Mutations in a minibinder against the molybdopterin synthase sulfur carrier subunit

The target is the molybdopterin synthase sulfur carrier subunit from Planctomycetaceae.

Target sequence: MTIQQIQIKLFARAKELAESELISVSVKQGATVAQLRQAMAEQFPQLQPLSSQLLIAVDNAYAGEDQPLNAQQEVACFPPVSGG

Starting binder sequence: PLLSEKEKKIVELGLEIAKELSEESPKVREILEKGGDDPEEIAEALKDIKGLDDDDYAIYARMVATALRIIKEERKKQQ

The predicted pose of the binder on its target:
């Protein structure tokens, strides 16, 4: 099984929790957004509280949960801005 | 549909962000209800939301403004 590294830009609370504005997450080739979300929580446990709530964008566009990913894409995560 | 698949996804992202920002900021909500799409005005309004820094203001405002401008351009094509 081929593994790829997905670079993810982090903003707001996610950047705060990770103490970084960029992380690298290992997933299988052809992994979906849903699988990336799960891998991100496993590999960066500090992000686990937000992982299900993140809006995941690929190349500045909304990415659905079933959308496959590759390392050539720009991935960004936008957490909720306040839970109130 | 007159929007490309990429444009639809850009609009979807920006509208989801706009929804969240409007729930947390009355200033942002007022701008958007009046049809405002100026990223600088939106970014300034975002300063009343806790937990955001200057880079966050800029990116969130850009995503919202881009979506609104695509929607406005699409509406012009339908006239």

All structures and changes in binding described here come from a computer model's assessment of predicted interfaces, and none is measured.

The first mutant carries L21S and I59L, and is predicted to bind much more weakly than the starting binder. Originally, L21 on binder helix 1 rests against target V81, and I59 on binder helix 4 lies against target F11 and F78. The mutant cannot be placed reliably on the target. Serine gives up a nonpolar surface suited to valine, and leucine presents a different shape to the aromatic rings, so either could be responsible. The starting binder remains the parent sequence, on which the next mutant is built.

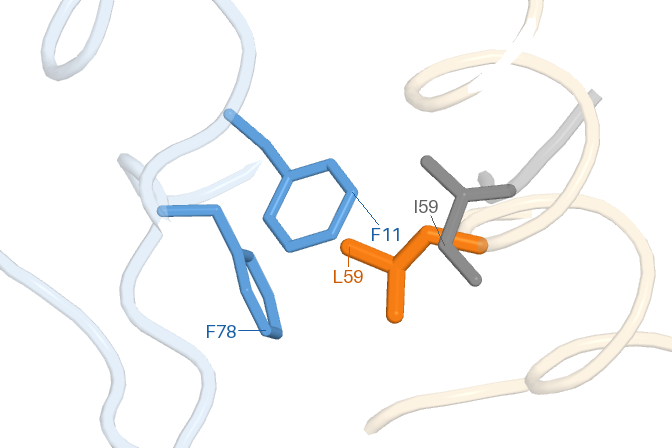
Binder mutation I59L beside target F11 and F78, with the old side chain in gray, the new one in orange and target residues in blue. Only one of the repeated predictions is pictured each time, with dashes for its possible hydrogen bonds; only those that persist from model to model count as bonds in the text.

Combining K6R with Y60I also gives much weaker predicted binding, and both are dropped. In the parent sequence, binder K6 only grazes target D59 and A61, whereas binder Y60 covers target F78 and V81 and hydrogen bonds to the P79 backbone. No dependable complex emerges for the mutant. Isoleucine has neither the broad ring nor the hydroxyl of tyrosine, which makes Y60I the likelier cause.

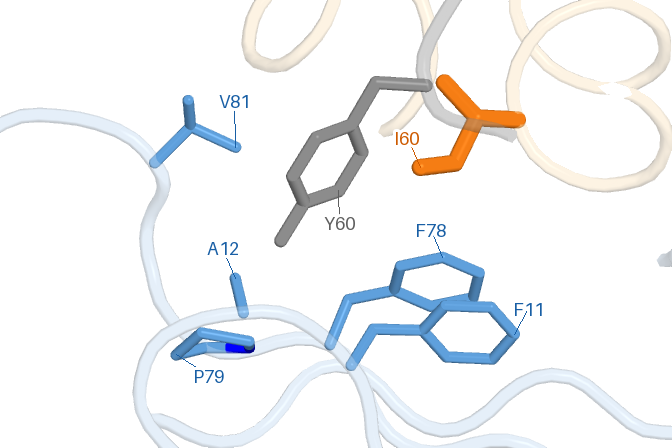
Binder mutation Y60I among target F11, A12, F78, P79 and V81.

With K6R and E24A, the binder is predicted to bind more tightly. Its R6 donates a hydrogen bond to the backbone of target D59, plausibly helped by arginine's longer reach. Binder E24 touches target V81 and S82 and hydrogen bonds to the latter, while the smaller A24 keeps only the packing against S82. The new bond may outweigh the lost one, although the mutations are not tested separately. Both enter the parent sequence.

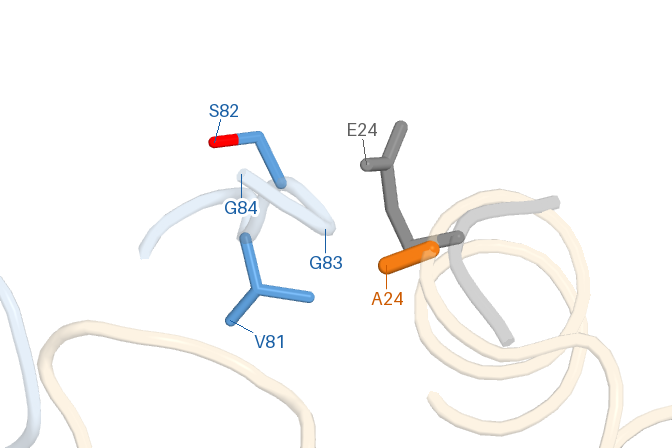
Binder mutation E24A near target V81, S82, G83 and G84.

The I17V and K50R mutant is predicted to bind far more weakly and is discarded. Binder I17 sits against target F78, while binder K50 lies in a loop without lasting target contact. The mutant's placement is too uncertain for its contacts to be read. Valine is one carbon smaller than isoleucine and may leave a gap beside the ring, but a contribution from K50R cannot be excluded.

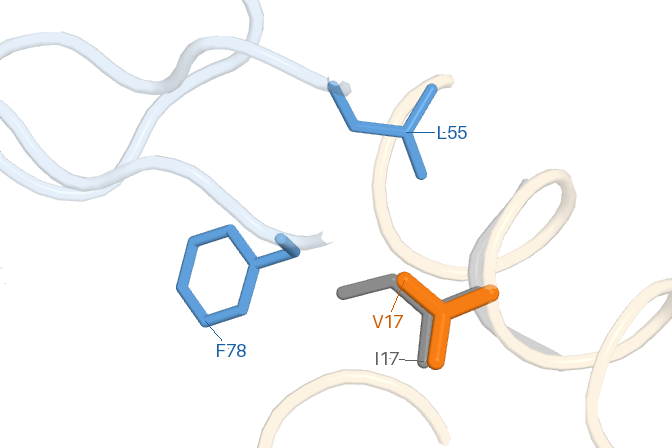
Binder mutation I17V with target L55 and F78.

E12V together with L21Y likewise leads to far weaker predicted binding, leaving the parent sequence unchanged. Before mutation, binder E12 lies along target Y62 and binder L21 is the residue that meets target V81 in the starting complex. Afterwards there is no trustworthy arrangement of the chains. Valine may be too short to reach Y62, or tyrosine too bulky for position 21. Both replacements of L21 accompany large losses, though each comes with another mutation.

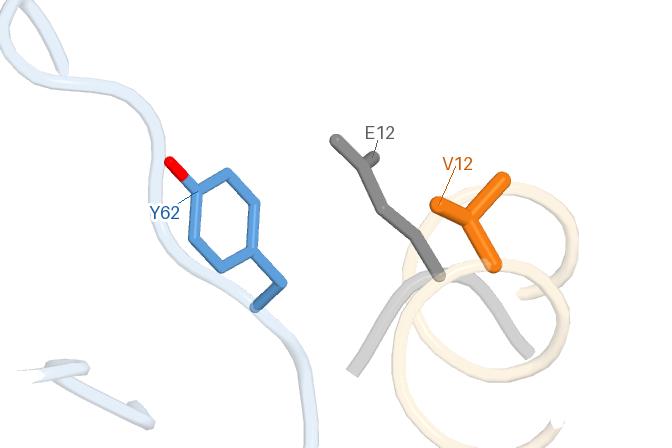
Binder mutation E12V next to target Y62.

A mutant with A24S and R62L is predicted to bind more weakly and is not kept. Binder position 24 trades packing on target S82 for a hydrogen bond to the V81 backbone. On helix 4, the faint contact between binder R62 and target N60 disappears with leucine, and binder M63 also loses its contact with N60. The added hydrogen bond apparently does not make up for these losses.

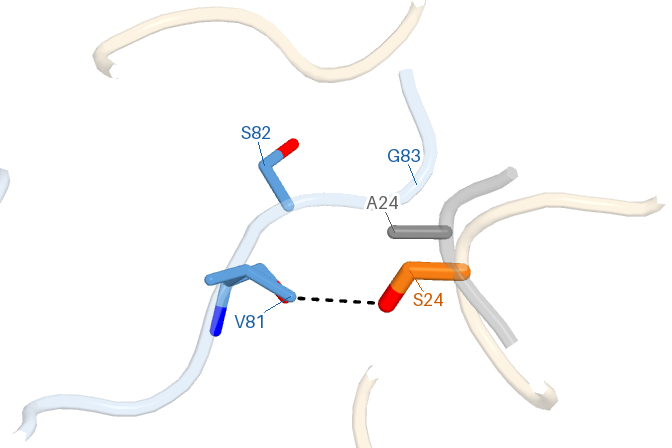
Binder mutation A24S beside target V81, S82 and G83.

Pairing R6Y with K50R weakens predicted binding, so neither is retained. Binder Y6 preserves the hydrogen bond to the target D59 backbone and adds packing against target A61, and binder R50 just brushes target G84. These contacts do not explain the loss. One possibility is that the positive charge of R6 is useful near the acidic D59.

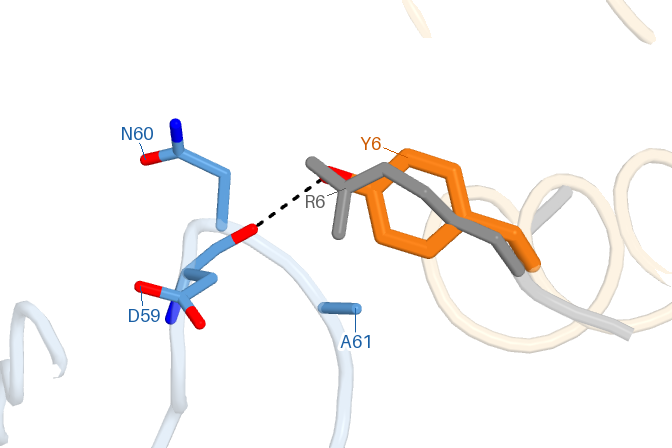
Binder mutation R6Y with target D59, N60 and A61.

L13K alone is predicted to make the binder bind much more weakly, and is rejected. Binder L13 nestles among target A57, A61, Y62 and F78, whereas K13 touches only Y62. The binder shifts, breaking the hydrogen bonds from its R6 to target D59 and from its K9 backbone to target Y62, and its E12 comes away from Y62. This largely nonpolar patch probably cannot compensate for burying a charged amine.

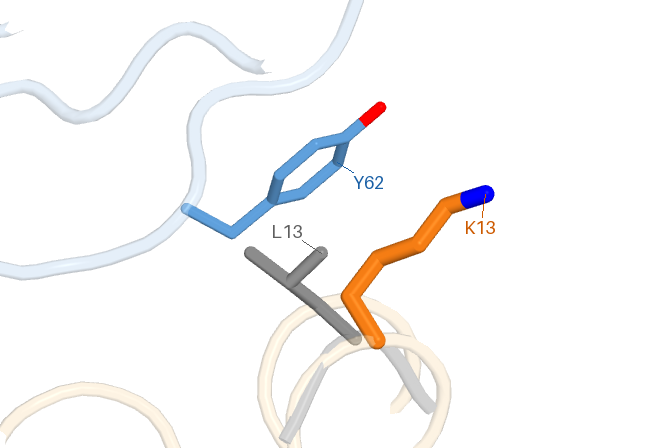
Binder mutation L13K near target Y62, with the old binder superimposed on the new pose.

The K9R and E20D mutant is predicted to bind much more tightly and becomes the parent sequence. Binder position 9 keeps its contact with target A61 and its backbone hydrogen bond to Y62. Binder E20 merely touches target P80, but D20 packs against P80 and V81 and hydrogen bonds to the backbones of V81 and S82 and to the S82 side chain. Elsewhere, binder Y60 gains contact with target A12, and binder M63 moves from target N60 to F78. The shorter aspartate seems to hold its carboxylate where this target loop can donate hydrogen bonds to it, though K9R may share in the gain.

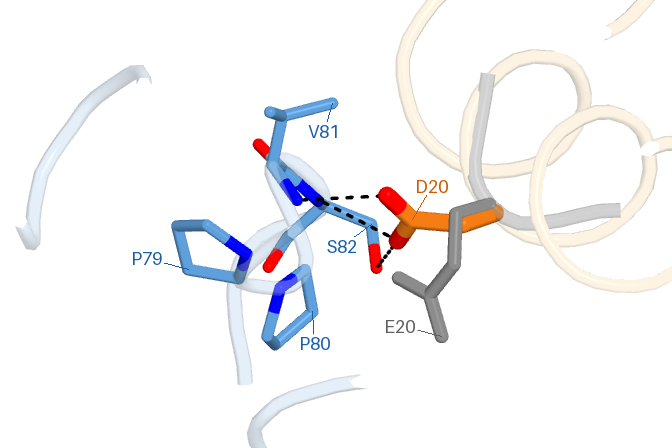
Binder mutation E20D against target P79, P80, V81 and S82.

Introducing I10F and D20T results in much weaker predicted binding, and the parent sequence stands. Binder I10 ordinarily touches target A61, and binder D20 holds the loop from P80 to S82, but the mutant has no reliably modelled complex. Threonine lacks the carboxylate and is unlikely to reproduce its hydrogen bonds. Phenylalanine may also be too large to fit against A61.

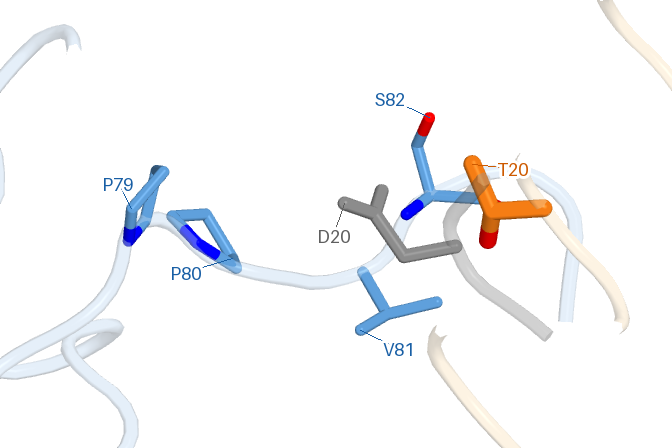
Binder mutation D20T against target P79, P80, V81 and S82.

The I17L and L52Y mutant is predicted to bind about as tightly as the parent sequence and is not adopted. Binder L17 maintains the contact with target F78 and also reaches L55. Binder Y52 touches target A12 and V81, as the leucine does. Both sites seem to accept another sizeable hydrophobic side chain, unless opposing effects cancel.

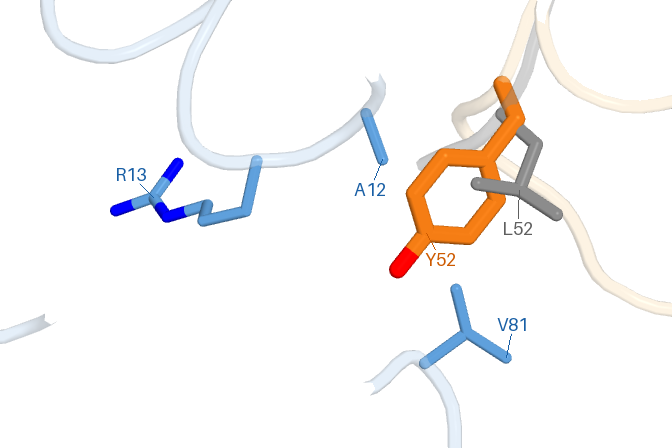
Binder mutation L52Y near target A12, R13 and V81.

I59T on its own tightens predicted binding and is carried forward. Binder T59 lies against target F11 and F78 just as isoleucine does, and the neighbouring binder Y60 gains contact with F11. Threonine keeps the branched shape of isoleucine with less bulk, which may let the surrounding rings settle closer. No hydrogen bond from its hydroxyl to the target appears, so fit is the more plausible explanation.

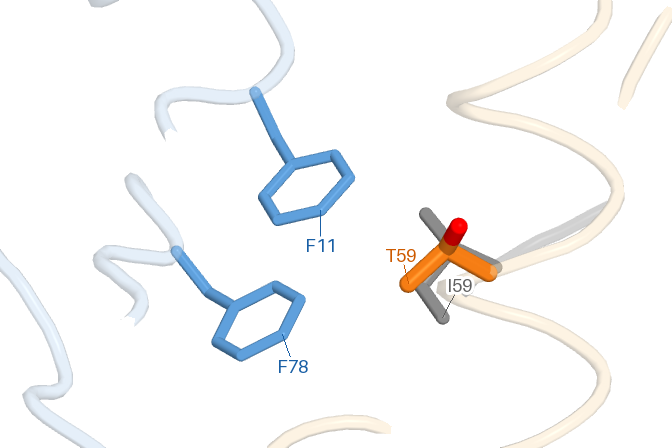
Binder mutation I59T beside target F11 and F78.

The mutant bearing I17L and M63H is predicted to bind more tightly, and both mutations join the parent sequence. Binder position 17 still meets target F78, and binder H63, like methionine, meets target N60 and F78. Meanwhile, binder D56 and Y60 stop packing against target A12, and Y60 loses its hydrogen bond to target P79, so the contacts offer no clear reason for the gain. Histidine's polar ring may suit a site between an amide and a phenyl group. The neutral result for I17L with L52Y hints at a role for H63 without establishing it.

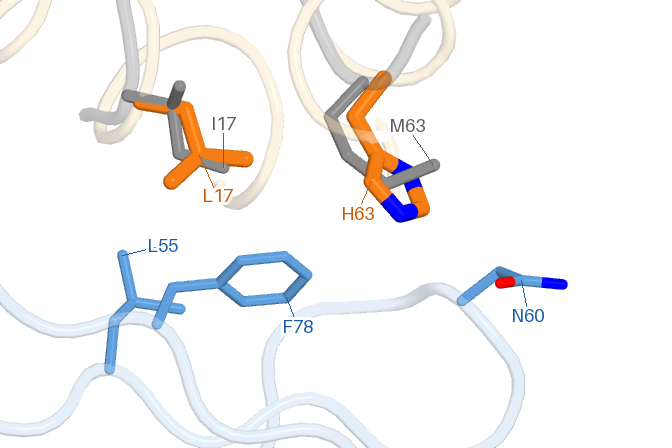
Binder mutations M63H and I17L with target L55, N60 and F78.

K19E leaves predicted binding essentially unchanged and is not taken up. Although binder position 19 is on helix 1 next to D20, neither lysine nor glutamate makes persistent contact with the target, which probably explains why reversing the charge matters so little.

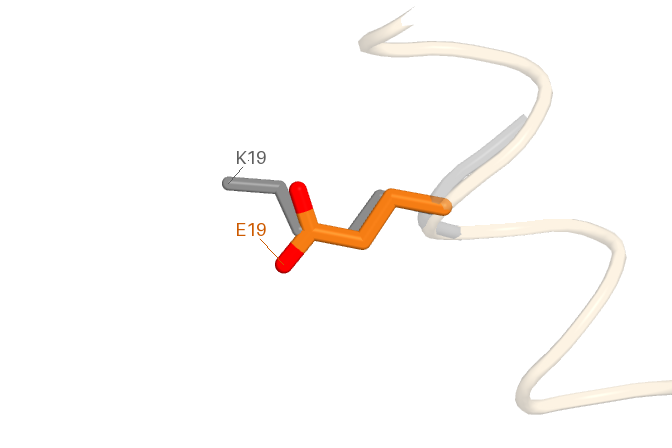
Binder mutation K19E, with no target residue close enough to draw.

With P39A and A61G, predicted binding is again about the same, and the parent sequence is retained. Binder position 39 on helix 3 and position 61 on helix 4 do not engage the target before or after mutation. Removing proline and adding glycine can both loosen a backbone, but no effect of that is evident here.

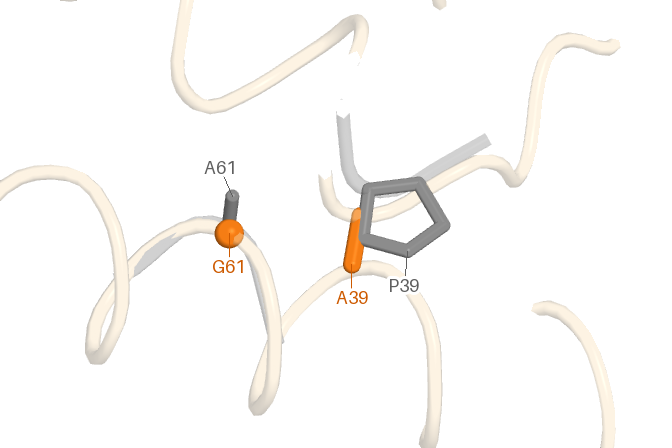
Binder mutations P39A and A61G, with no target residue near enough to show.

R29A with K50V makes no appreciable difference to predicted binding, and neither is kept. Binder position 29 on helix 2 and loop position 50 lack stable target contacts with either the old or the new side chains. Their positive charges appear dispensable for the interface.

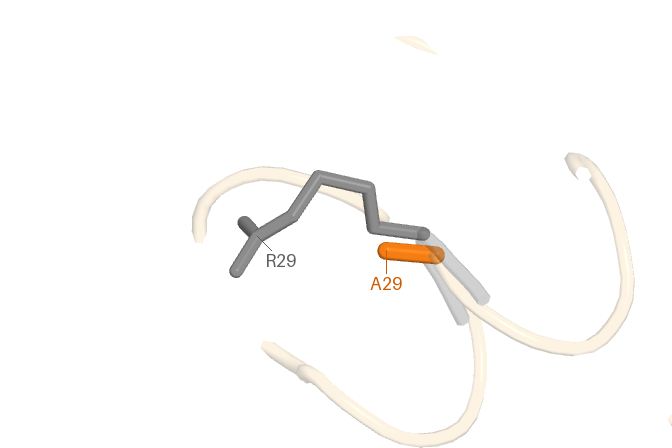
Binder mutation R29A, with no target residue within drawing range.

The best design overall carries K6R, K9R, I17L, E20D, E24A, I59T and M63H. It is predicted to bind much more tightly than the starting binder, and its interface is modelled with confidence.

Final binder sequence: PLLSEREKRIVELGLELAKDLSEASPKVREILEKGGDDPEEIAEALKDIKGLDDDDYATYARHVATALRIIKEERKKQQ

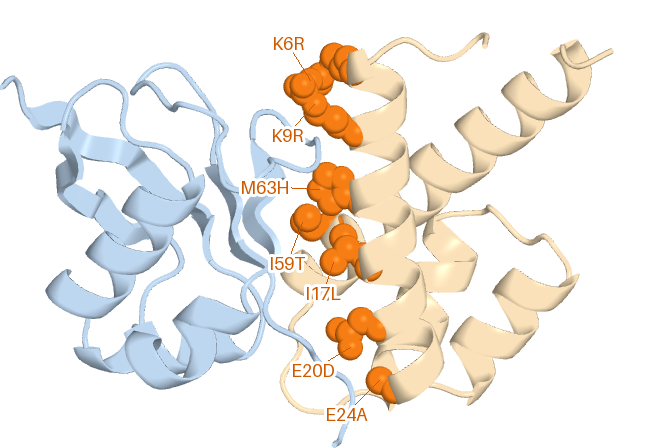
The whole final complex, with the target in pale blue, the binder in pale orange and the side chains that differ from the start as orange spheres.

For this target, the predictions favor nonpolar side chains over the strand residues L55, A57 and F78 and the adjoining A61 and Y62. Binder L13 is central to that patch, with I10 against A61 and leucine or isoleucine at position 17 against F78. On binder helix 4, they favor a small branched threonine at 59 against target F11 and F78, and tyrosine at 60 against F78 and V81, while histidine at 63 fits beside target N60 and F78. The tyrosine's ring probably matters more than its hydrogen bond, which the final design lacks.

Around this core, the favored designs make polar contacts, largely with the target's backbone. Binder D20 accepts hydrogen bonds from target V81 and S82, with a small alanine nearby at binder position 24. Binder R6 bonds to the backbone of target D59, and the backbone of binder position 9 pairs with that of target Y62. Binder D53 and D56 form salt bridges with target K15 in both the starting and final complexes, although no mutant tests them.

The predictions argue most directly against lysine at binder position 13. With less certainty, because the mutations come in pairs, they also disfavor replacing Y60, L21 or R6, shrinking position 17 to valine, and exchanging D20 for threonine. The mutations tried away from the interface, at binder positions 19, 29, 39 and 61, offer no predicted gain.